# Tuning an antibody Fv against an EthD family reductase

The target was an EthD family reductase from Sphingomonas: MTTLVVTYPVKDGATFDVRYYVARHIPLAREKWTQYGLTSARALIPEGPGAAYFAIAILDFTDAAAADRAIESPEAAEVIGDVANFTDQPAVVTRCAER

The starting antibody Fv, numbered sequentially along each chain, was: VH: QVQLQQSGAELVKPGASVKLSCKASGYTFTGHFTYWVKQRPGQGLEWIGEINLVTGETNFNEKFKSKATLTVDKSSSTAYMQLSSLTSEDSAVYYCTRGVGFKYWGQGTLVTVSA VL: DIQMTQSPASLSVSVGETVTITCRASENVFYEVAWYQQKQGKSPQLLVYAAYYRVDGVPSRFSGSGSGTQYSLKINSLQSEDFGSYYCQHNFVLPPTFGGGTKLEIK

This is the structural model for those sequences.
Amino acid sequence: MTTLVVTYPVKDGATFDVRYYVARHIPLAREKWTQYGLTSARALIPEGPGAAYFAIAILDFTDAAAADRAIESPEAAEVIGDVANFTDQPAVVTRCAER
Amino acid sequence: QVQLQQSGAELVKPGASVKLSCKASGYTFTGHFTYWVKQRPGQGLEWIGEINLVTGETNFNEKFKSKATLTVDKSSSTAYMQLSSLTSEDSAVYYCTRGVGFKYWGQGTLVTVSA
Amino acid sequence: DIQMTQSPASLSVSVGETVTITCRASENVFYEVAWYQQKQGKSPQLLVYAAYYRVDGVPSRFSGSGSGTQYSLKINSLQSEDFGSYYCQHNFVLPPTFGGGTKLEIK
């Protein structure tokens, strides 16, 4: 199992639409990437002041090759292009393994 | 810097329609949505709805769903709102906004519905 | 729809005083609250979003706080340019809704 942790760090002047992210973006990622082995997509919205991130997504894939196919897929353009609908900041993607 | 220029004031008769415009200019990317907000004199603010300038997708406050029609002209970066079957309750200032969190606001368009 | 109940409706204060404006949401809005200033004859301007984050260029005397259903905007050491109306707004679910506003008058 390979996990992509997608973060949106808090930055002065940056904004983030949590409503759109949760209701539209995460479902879009499921719709487009389940065929490439995405098994779980979870949005984690930090609570309280002083959080380091606007949002965190946990995307679980069957394996590393599955995650690569999803990122390199024709459908990736829709998922990545949708970022402009909820934030003015780039996503930070970190590939992780559970220990 | 983003500038939102709205169309000029409107004086219209009950039962008529009016079409308001909101043109964005400037270099700053503000997302794809234009939002519309109503403010009656001495009263608060009401969200009318939103439109995606790239796809044309809309969402409405149910209160305004039969009152307002939102469209876009992608080539000019201009959003439009048509208000139909006007009554005195529609007399208000109408704002367009852009940017996540309703960050950038137009100057407002006054609509006066007078018998 | 989620209702935002804003208080006080009006407030008369002197320059240099500290002001707190509150909003109560009818249900949890998970920090998705914005605060706007509207000077007479002008459009609203965003001060704070996500309950807590000041927009660039907003003086540090403005601060947002709160959680759950209770949120506040605080203005420390009030300046003459701060008079006008203030509105809270949630953006947790559709439709986003606004509080009734607070008119801040300078003595």

All structures here were computer models, and the effects on binding were predicted from them rather than measured.

## Aromatic contacts and the heavy CDR3 loop

Heavy Phe33Arg + light Tyr31Arg reduced predicted binding relative to the starting design. Heavy Phe33 had rested against target Tyr20 and Asn85, and light Tyr31 against target Glu47 and Gly48. With both rings replaced by flexible, charged side chains, the antibody could not be placed reliably on the target. Losing flat packing surfaces may have been the cost, but neither swap could be blamed alone.

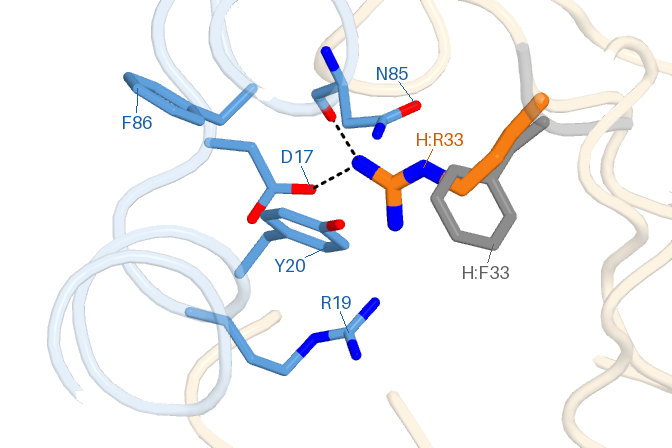
Heavy Phe33Arg is shown near target Arg19, Tyr20 and Asn85, with the old side chain gray, the new one orange and target residues blue. These views use one predicted model apiece and draw its polar contacts as dashes; a bond that most other predictions lack is treated as absent in the text.

The predicted effect of heavy Phe29Ile + heavy Val100Leu + light Tyr52Thr was negative. Heavy Phe29 had leaned on target Ala84, light Tyr52 on target Pro49, and heavy Val100 on target Thr15, Phe16, Asp17 and Phe86. The variant's binding position was uncertain, so its contacts could not reveal which swap mattered.

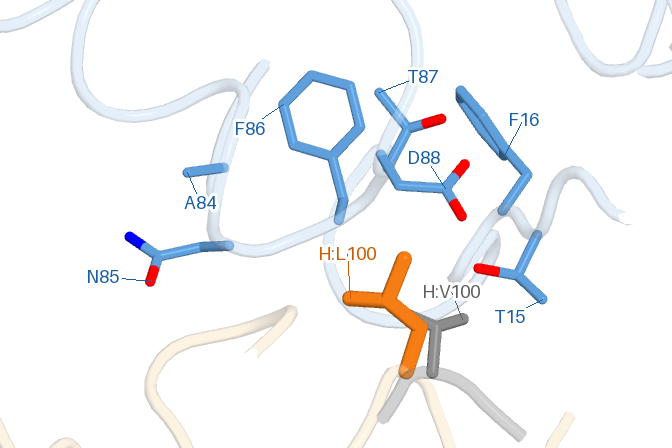
Heavy Val100Leu is shown with target Thr15, Phe16, Asn85 and Phe86.

Light Tyr31Leu, on its own, was predicted to impair binding. No dependable model of the complex emerged. Leucine is hydrophobic but lacks tyrosine's flat face and hydroxyl, which suggested that the target loop at Glu47 and Gly48 suited a ring in particular. The earlier variant with arginine here was consistent with that reading.

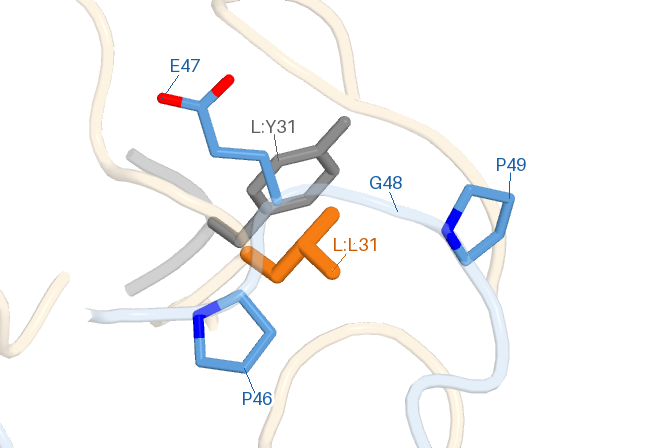
Light Tyr31Leu is shown beside the target loop from Pro46 to Pro49.

With heavy Val100Arg + light Tyr52Asp, predicted binding was reduced. A long cation replaced the compact valine beside target Phe16 and Phe86, and a small anion replaced the ring on target Pro49. Either charge might have been unwelcome at a packing site, although the complex was too uncertain to tell. The starting design remained the best so far.

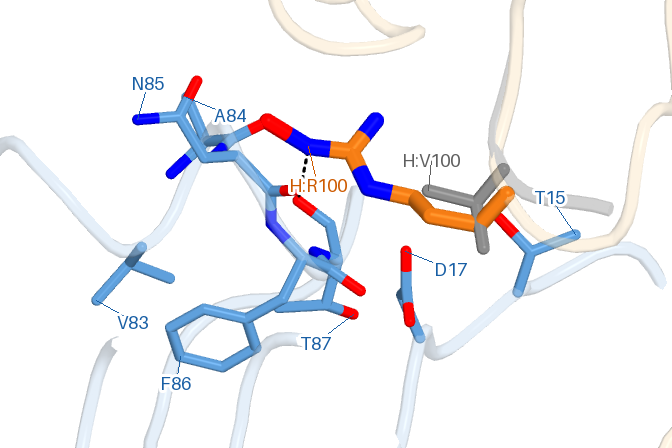
Heavy Val100Arg is shown with target Thr15, Asp17, Asn85 and Phe86.

## Light CDR2 beside target Val10 and Phe54

Light Tyr53Arg improved predicted binding and was carried forward. The tyrosine had only grazed target Val10, Ala51 and Phe54, and the arginine grazed the same residues plus target Tyr53. Arginine can lay its long stem along a hydrophobic patch while keeping its charge in water, but these faint contacts did not clearly explain the gain.

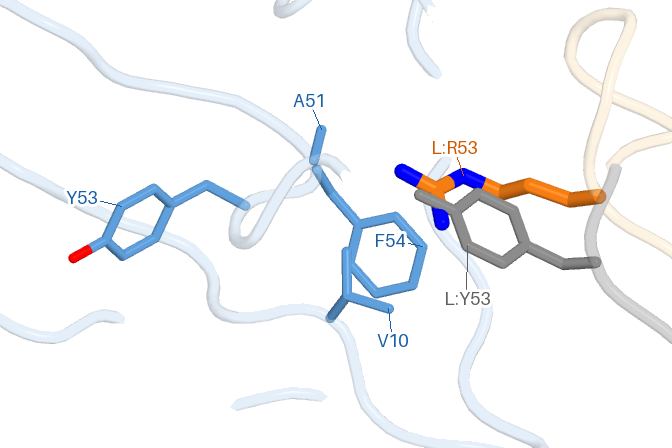
Light Tyr53Arg is shown among target Val10, Ala51, Tyr53 and Phe54.

## Heavy CDR1 and light CDR3

Heavy Phe29Lys left predicted binding essentially unchanged and was not kept. In the best design so far, heavy Phe29 lay against target Ala84, Thr87 and Asp88. Lysine only brushed target Ala84, while neighboring heavy Thr30 settled against target Thr87, perhaps making up for some of the loss.

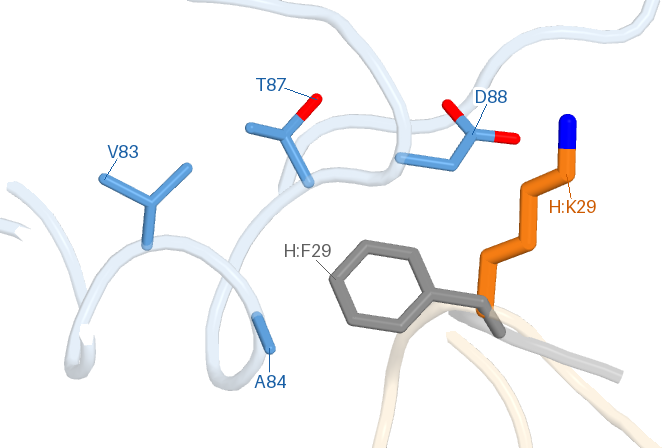
Heavy Phe29Lys is shown near target Val83, Ala84, Thr87 and Asp88.

Heavy Phe29Met was predicted to be harmless, with no gain to carry forward. Methionine held none of the ring's contacts steadily, and light Asn91 also lost its packing against target Arg19. The ring evidently contributed less than its position suggested.

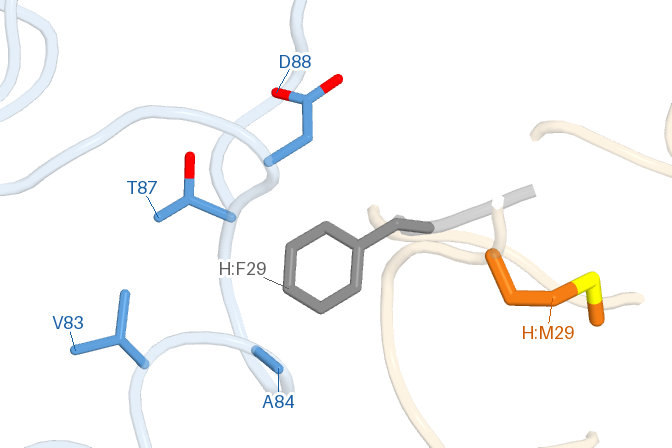
Heavy Phe29Met is shown with target Val83, Ala84, Thr87 and Asp88.

Heavy Gly31Phe + light Tyr49His + light Leu94Thr was predicted to be harmful and was dropped. Heavy Gly31 had scarcely reached target Ala84, whereas phenylalanine pressed against target Asn85. In the light framework, histidine replaced Tyr49's glancing contacts at target Ala14 and Phe54 with a hydrogen bond to the Ala14 backbone and packing against target Thr15. Light Thr94 hydrogen-bonded to target Arg19, where leucine had packed.

Elsewhere, heavy His32 gained hydrogen bonds to target Asn85 while heavy Asn52 lost its own, and some packing at target Ala84 and Asp88 disappeared. The contacts gave no clear cause. New hydrogen bonds need not be a net gain, since their partners must first give up water.

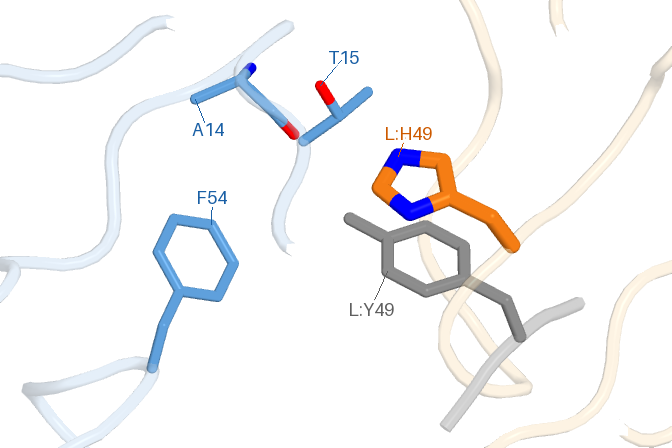
Light Tyr49His is shown beside target Ala14, Thr15 and Phe54.

Predicted binding stayed about level with heavy Phe29Leu, so phenylalanine was retained. Leucine made no lasting target contact, while heavy Val100 gained packing against target Phe86 and light Tyr49 against target Thr15. Together with the lysine and methionine variants, this marked heavy position 29 as tolerant.

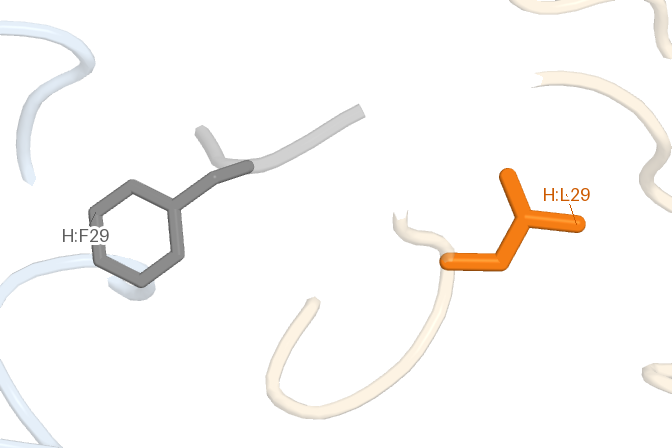
Heavy Phe29Leu is shown with the old binder laid onto the new pose and no target residue close enough to draw.

Light Val93Lys had a neutral predicted effect and was not adopted. Both side chains only skimmed target Arg19. A positive charge near arginine might seem costly, but a flexible lysine at the rim could probably point its tip into solvent.

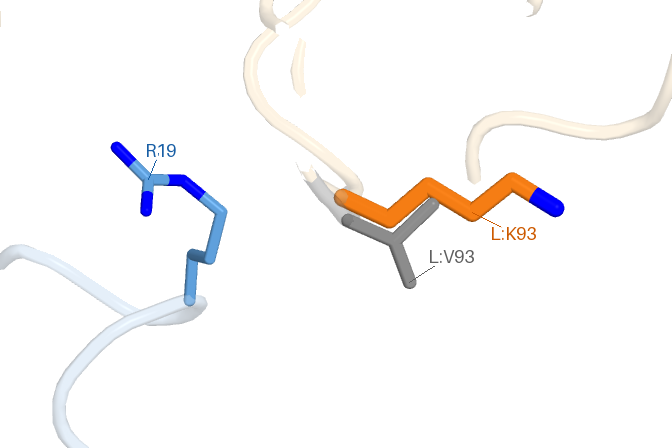
Light Val93Lys is shown next to target Arg19.

Heavy Tyr35Asn + light Phe92Met made little difference to predicted binding and was set aside. Asparagine gave up heavy Tyr35's marginal contacts with target Asp17 and Arg19, and methionine stayed at the fringe of target Arg19, as phenylalanine had. Light Tyr49 gained packing at target Thr15, while heavy Phe29 lost it at target Asp88. Neither replaced ring appeared to bear much load.

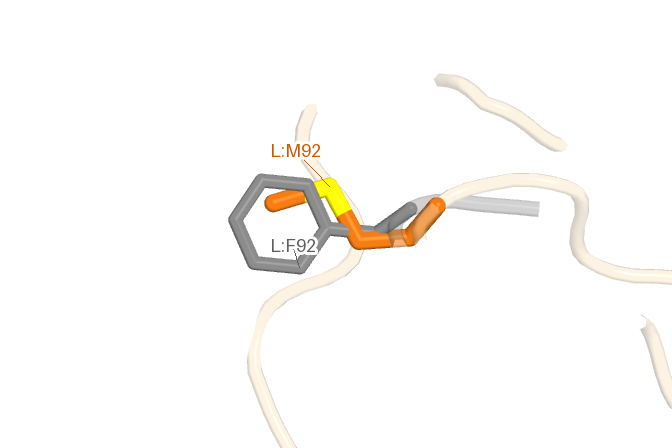
Light Phe92Met is shown with no target residue close enough to draw.

## The heavy loops around target Phe16 and Asn85

Heavy Gly31Ser + heavy Gly101Asn + light Val55Ile was predicted to improve binding and became the best design so far. Heavy Gly101 had made no stable contact, but asparagine hydrogen-bonded to the backbone of target Phe16. Its amide was a natural partner for the peptide groups of a loop. Heavy Ser31 added a faint touch on target Asn85, and light Ile55 one on target Thr15.

The antibody also shifted. Heavy His32 gained hydrogen bonds to target Asn85 and heavy Phe33 packed against that residue, while heavy Glu50 lost its salt bridge to target Arg19 and some packing at target Ala84 and Asp88 disappeared. Heavy Asn101 was a plausible contributor, but no variant isolated it.

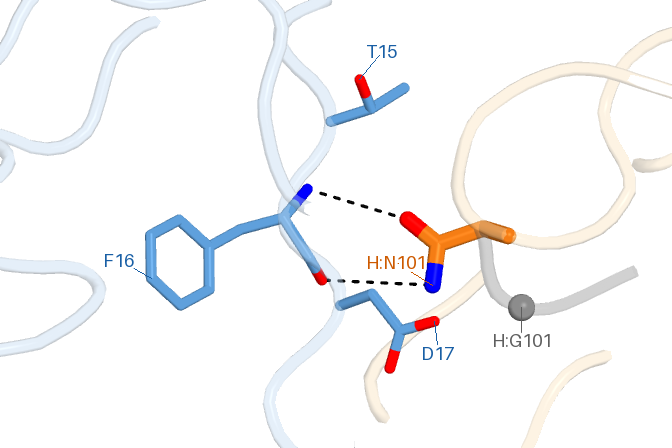
Heavy Gly101Asn is shown with target Thr15, Phe16 and Asp17.

The predicted effect of heavy Phe33Tyr + heavy Val100Pro was positive, and both swaps were kept. Tyrosine preserved the ring's packing against target Tyr20 and Asn85 and added a hydrogen bond to target Arg24. Valine had spanned target Thr15 to Asp17 as well as Phe86 and Thr87, whereas proline concentrated on target Asn85, Phe86 and Thr87.

Around them, heavy Asn101 gained a hydrogen bond to the backbone of target Asp17, light Tyr49 gained one to that of target Phe16, and heavy Lys103 met target Thr15. Proline may have stiffened the loop in a useful shape, though its share could not be separated from tyrosine's.

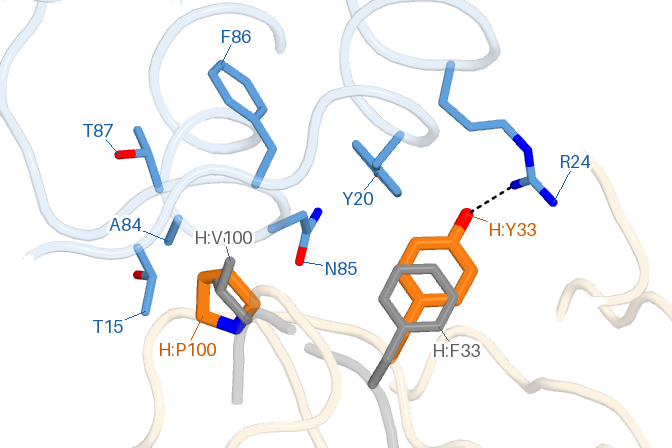
Heavy Val100Pro and heavy Phe33Tyr are shown with target Tyr20, Arg24, Asn85, Phe86 and Thr87.

## Light CDR1 and CDR2

Light Arg53Asp sharply reduced predicted binding and was rejected. By this stage the arginine lay against target Phe54, and with aspartate the antibody had no well-defined position. A short, negative side chain probably suited this aromatic patch much less than either arginine or the original tyrosine, both of which offered more reach and packing surface.

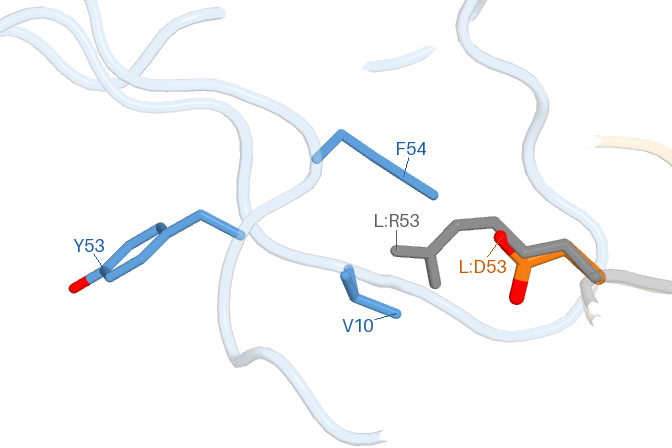
Light Arg53Asp is shown near target Val10, Tyr53 and Phe54.

Heavy Ser31Thr + light Glu32Pro was predicted to be very harmful. Heavy Ser31 had made only fleeting contact with target Ala84 and Asn85, while light Glu32 had rested on target Val18. The variant yielded no trustworthy complex. Proline could have removed that packing or bent the light loop, but an effect of threonine could not be excluded.

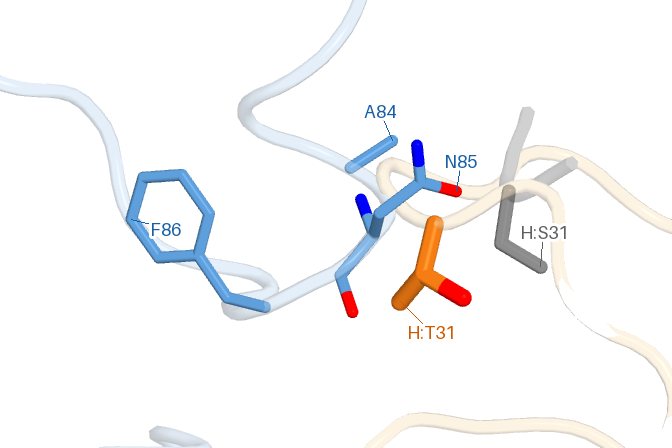
Heavy Ser31Thr is shown laid onto the earlier design's pose, near target Ala84, Asn85 and Phe86.

Light Glu32Gly + light Asp56Glu had a strongly negative predicted effect. Glycine removed the side chain that met target Val18, glutamate lengthened the one against target Gly13, and the binding arrangement became uncertain. Both variants lacking light Glu32 fared badly and were discarded, which hinted that it mattered, although each carried a second swap.

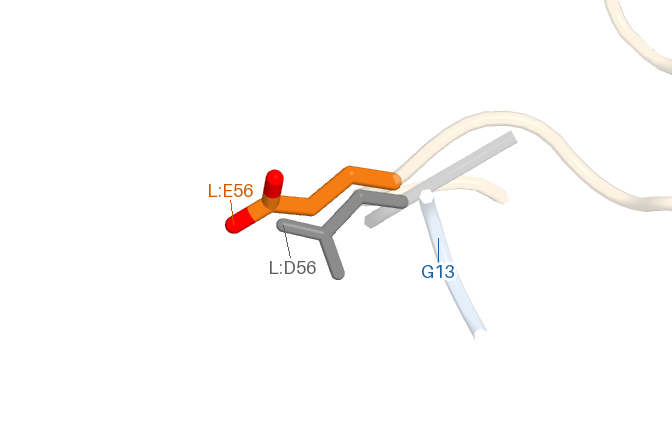
Light Asp56Glu is shown beside target Gly13.

## The CDR3 loops near target Thr15 and Arg19

Heavy Lys103Tyr was predicted to impair binding, so lysine stayed. Both side chains sat against target Thr15, and the contacts did not explain the difference. Lysine's charge or flexibility may have been useful.

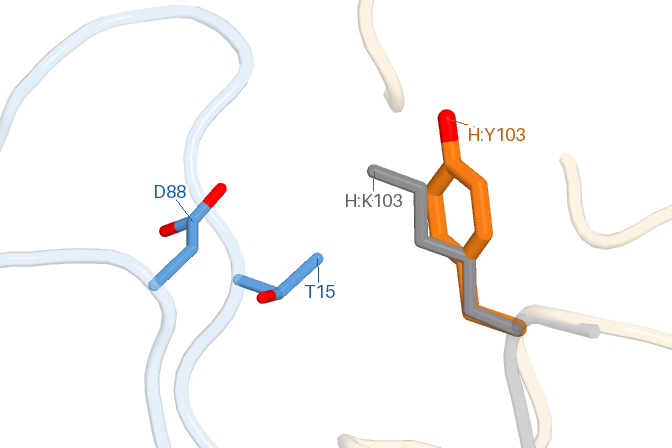
Heavy Lys103Tyr is shown with target Thr15 and Asp88.

Light Arg54Lys + light Pro96Val was predicted to be helpful and was kept. Lysine, like arginine, only just reached target Gly13. Proline had made no consistent contact, but valine packed against target Arg19, whose hydrocarbon stem can accommodate a nonpolar neighbor. Light Tyr52 also gained packing and a hydrogen bond at the backbone of target Gly48, and the backbone of heavy Asn101 bonded to target Asp17, while heavy Tyr33 lost its packing against target Asn85. Valine made the more visible change, but the credit belonged to the pair.

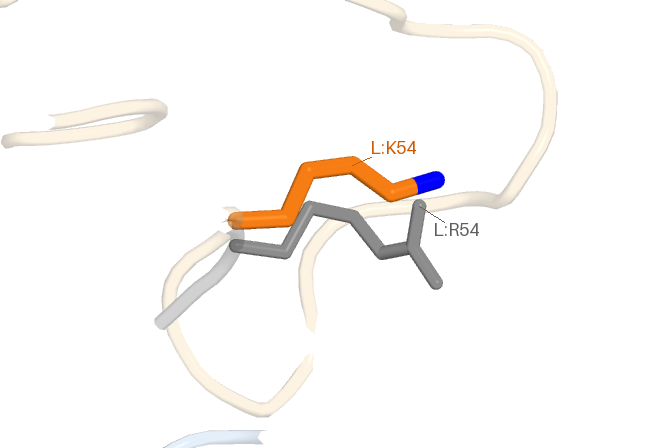
Light Arg54Lys is shown with no target residue close enough to draw.

## The interface as a whole

That last variant was the best overall, with predicted binding greatly improved over the start. It carried heavy Gly31Ser + Phe33Tyr + Val100Pro + Gly101Asn and light Tyr53Arg + Arg54Lys + Val55Ile + Pro96Val, and its interface was modelled with confidence.

Its sequence was: VH: QVQLQQSGAELVKPGASVKLSCKASGYTFTSHYTYWVKQRPGQGLEWIGEINLVTGETNFNEKFKSKATLTVDKSSSTAYMQLSSLTSEDSAVYYCTRGPNFKYWGQGTLVTVSA VL: DIQMTQSPASLSVSVGETVTITCRASENVFYEVAWYQQKQGKSPQLLVYAAYRKIDGVPSRFSGSGSGTQYSLKINSLQSEDFGSYYCQHNFVLPVTFGGGTKLEIK

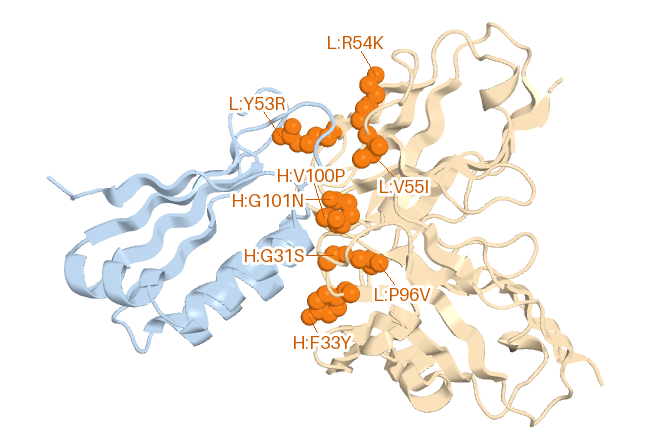
The whole final complex is shown with the target pale blue, the binder pale orange and side chains that differ from the start as orange spheres.

The predictions favored a binder that hydrogen-bonded to the target's loop backbone, with heavy Asn101 reaching target Phe16 and light Tyr49 reaching target Ala14 and Phe16. The favored design set a compact proline at heavy 100 against target Asn85 to Thr87, a hydrogen-bonding histidine at heavy 32 on target Asn85, and a tyrosine at heavy 33 against target Tyr20 and Arg24. Heavy Glu50 formed a salt bridge with that same arginine.

On the light chain, the predictions favored rings at 31 and 52 along target Glu47 to Pro49, arginine at 53 over target Val10 and Phe54, and glutamate at 32 against target Val18. Target Arg19 took both a polar partner, light Asn91, and nonpolar ones, light Leu94 and Val96.

Single swaps argued against leucine at light 31, tyrosine at heavy 103 and especially aspartate at light 53. Combined swaps warned, less firmly, against larger side chains at heavy 100 and against losing light Glu32 or Tyr52. Heavy 29 and light 93 tolerated the single swaps tried there, but offered no predicted gain.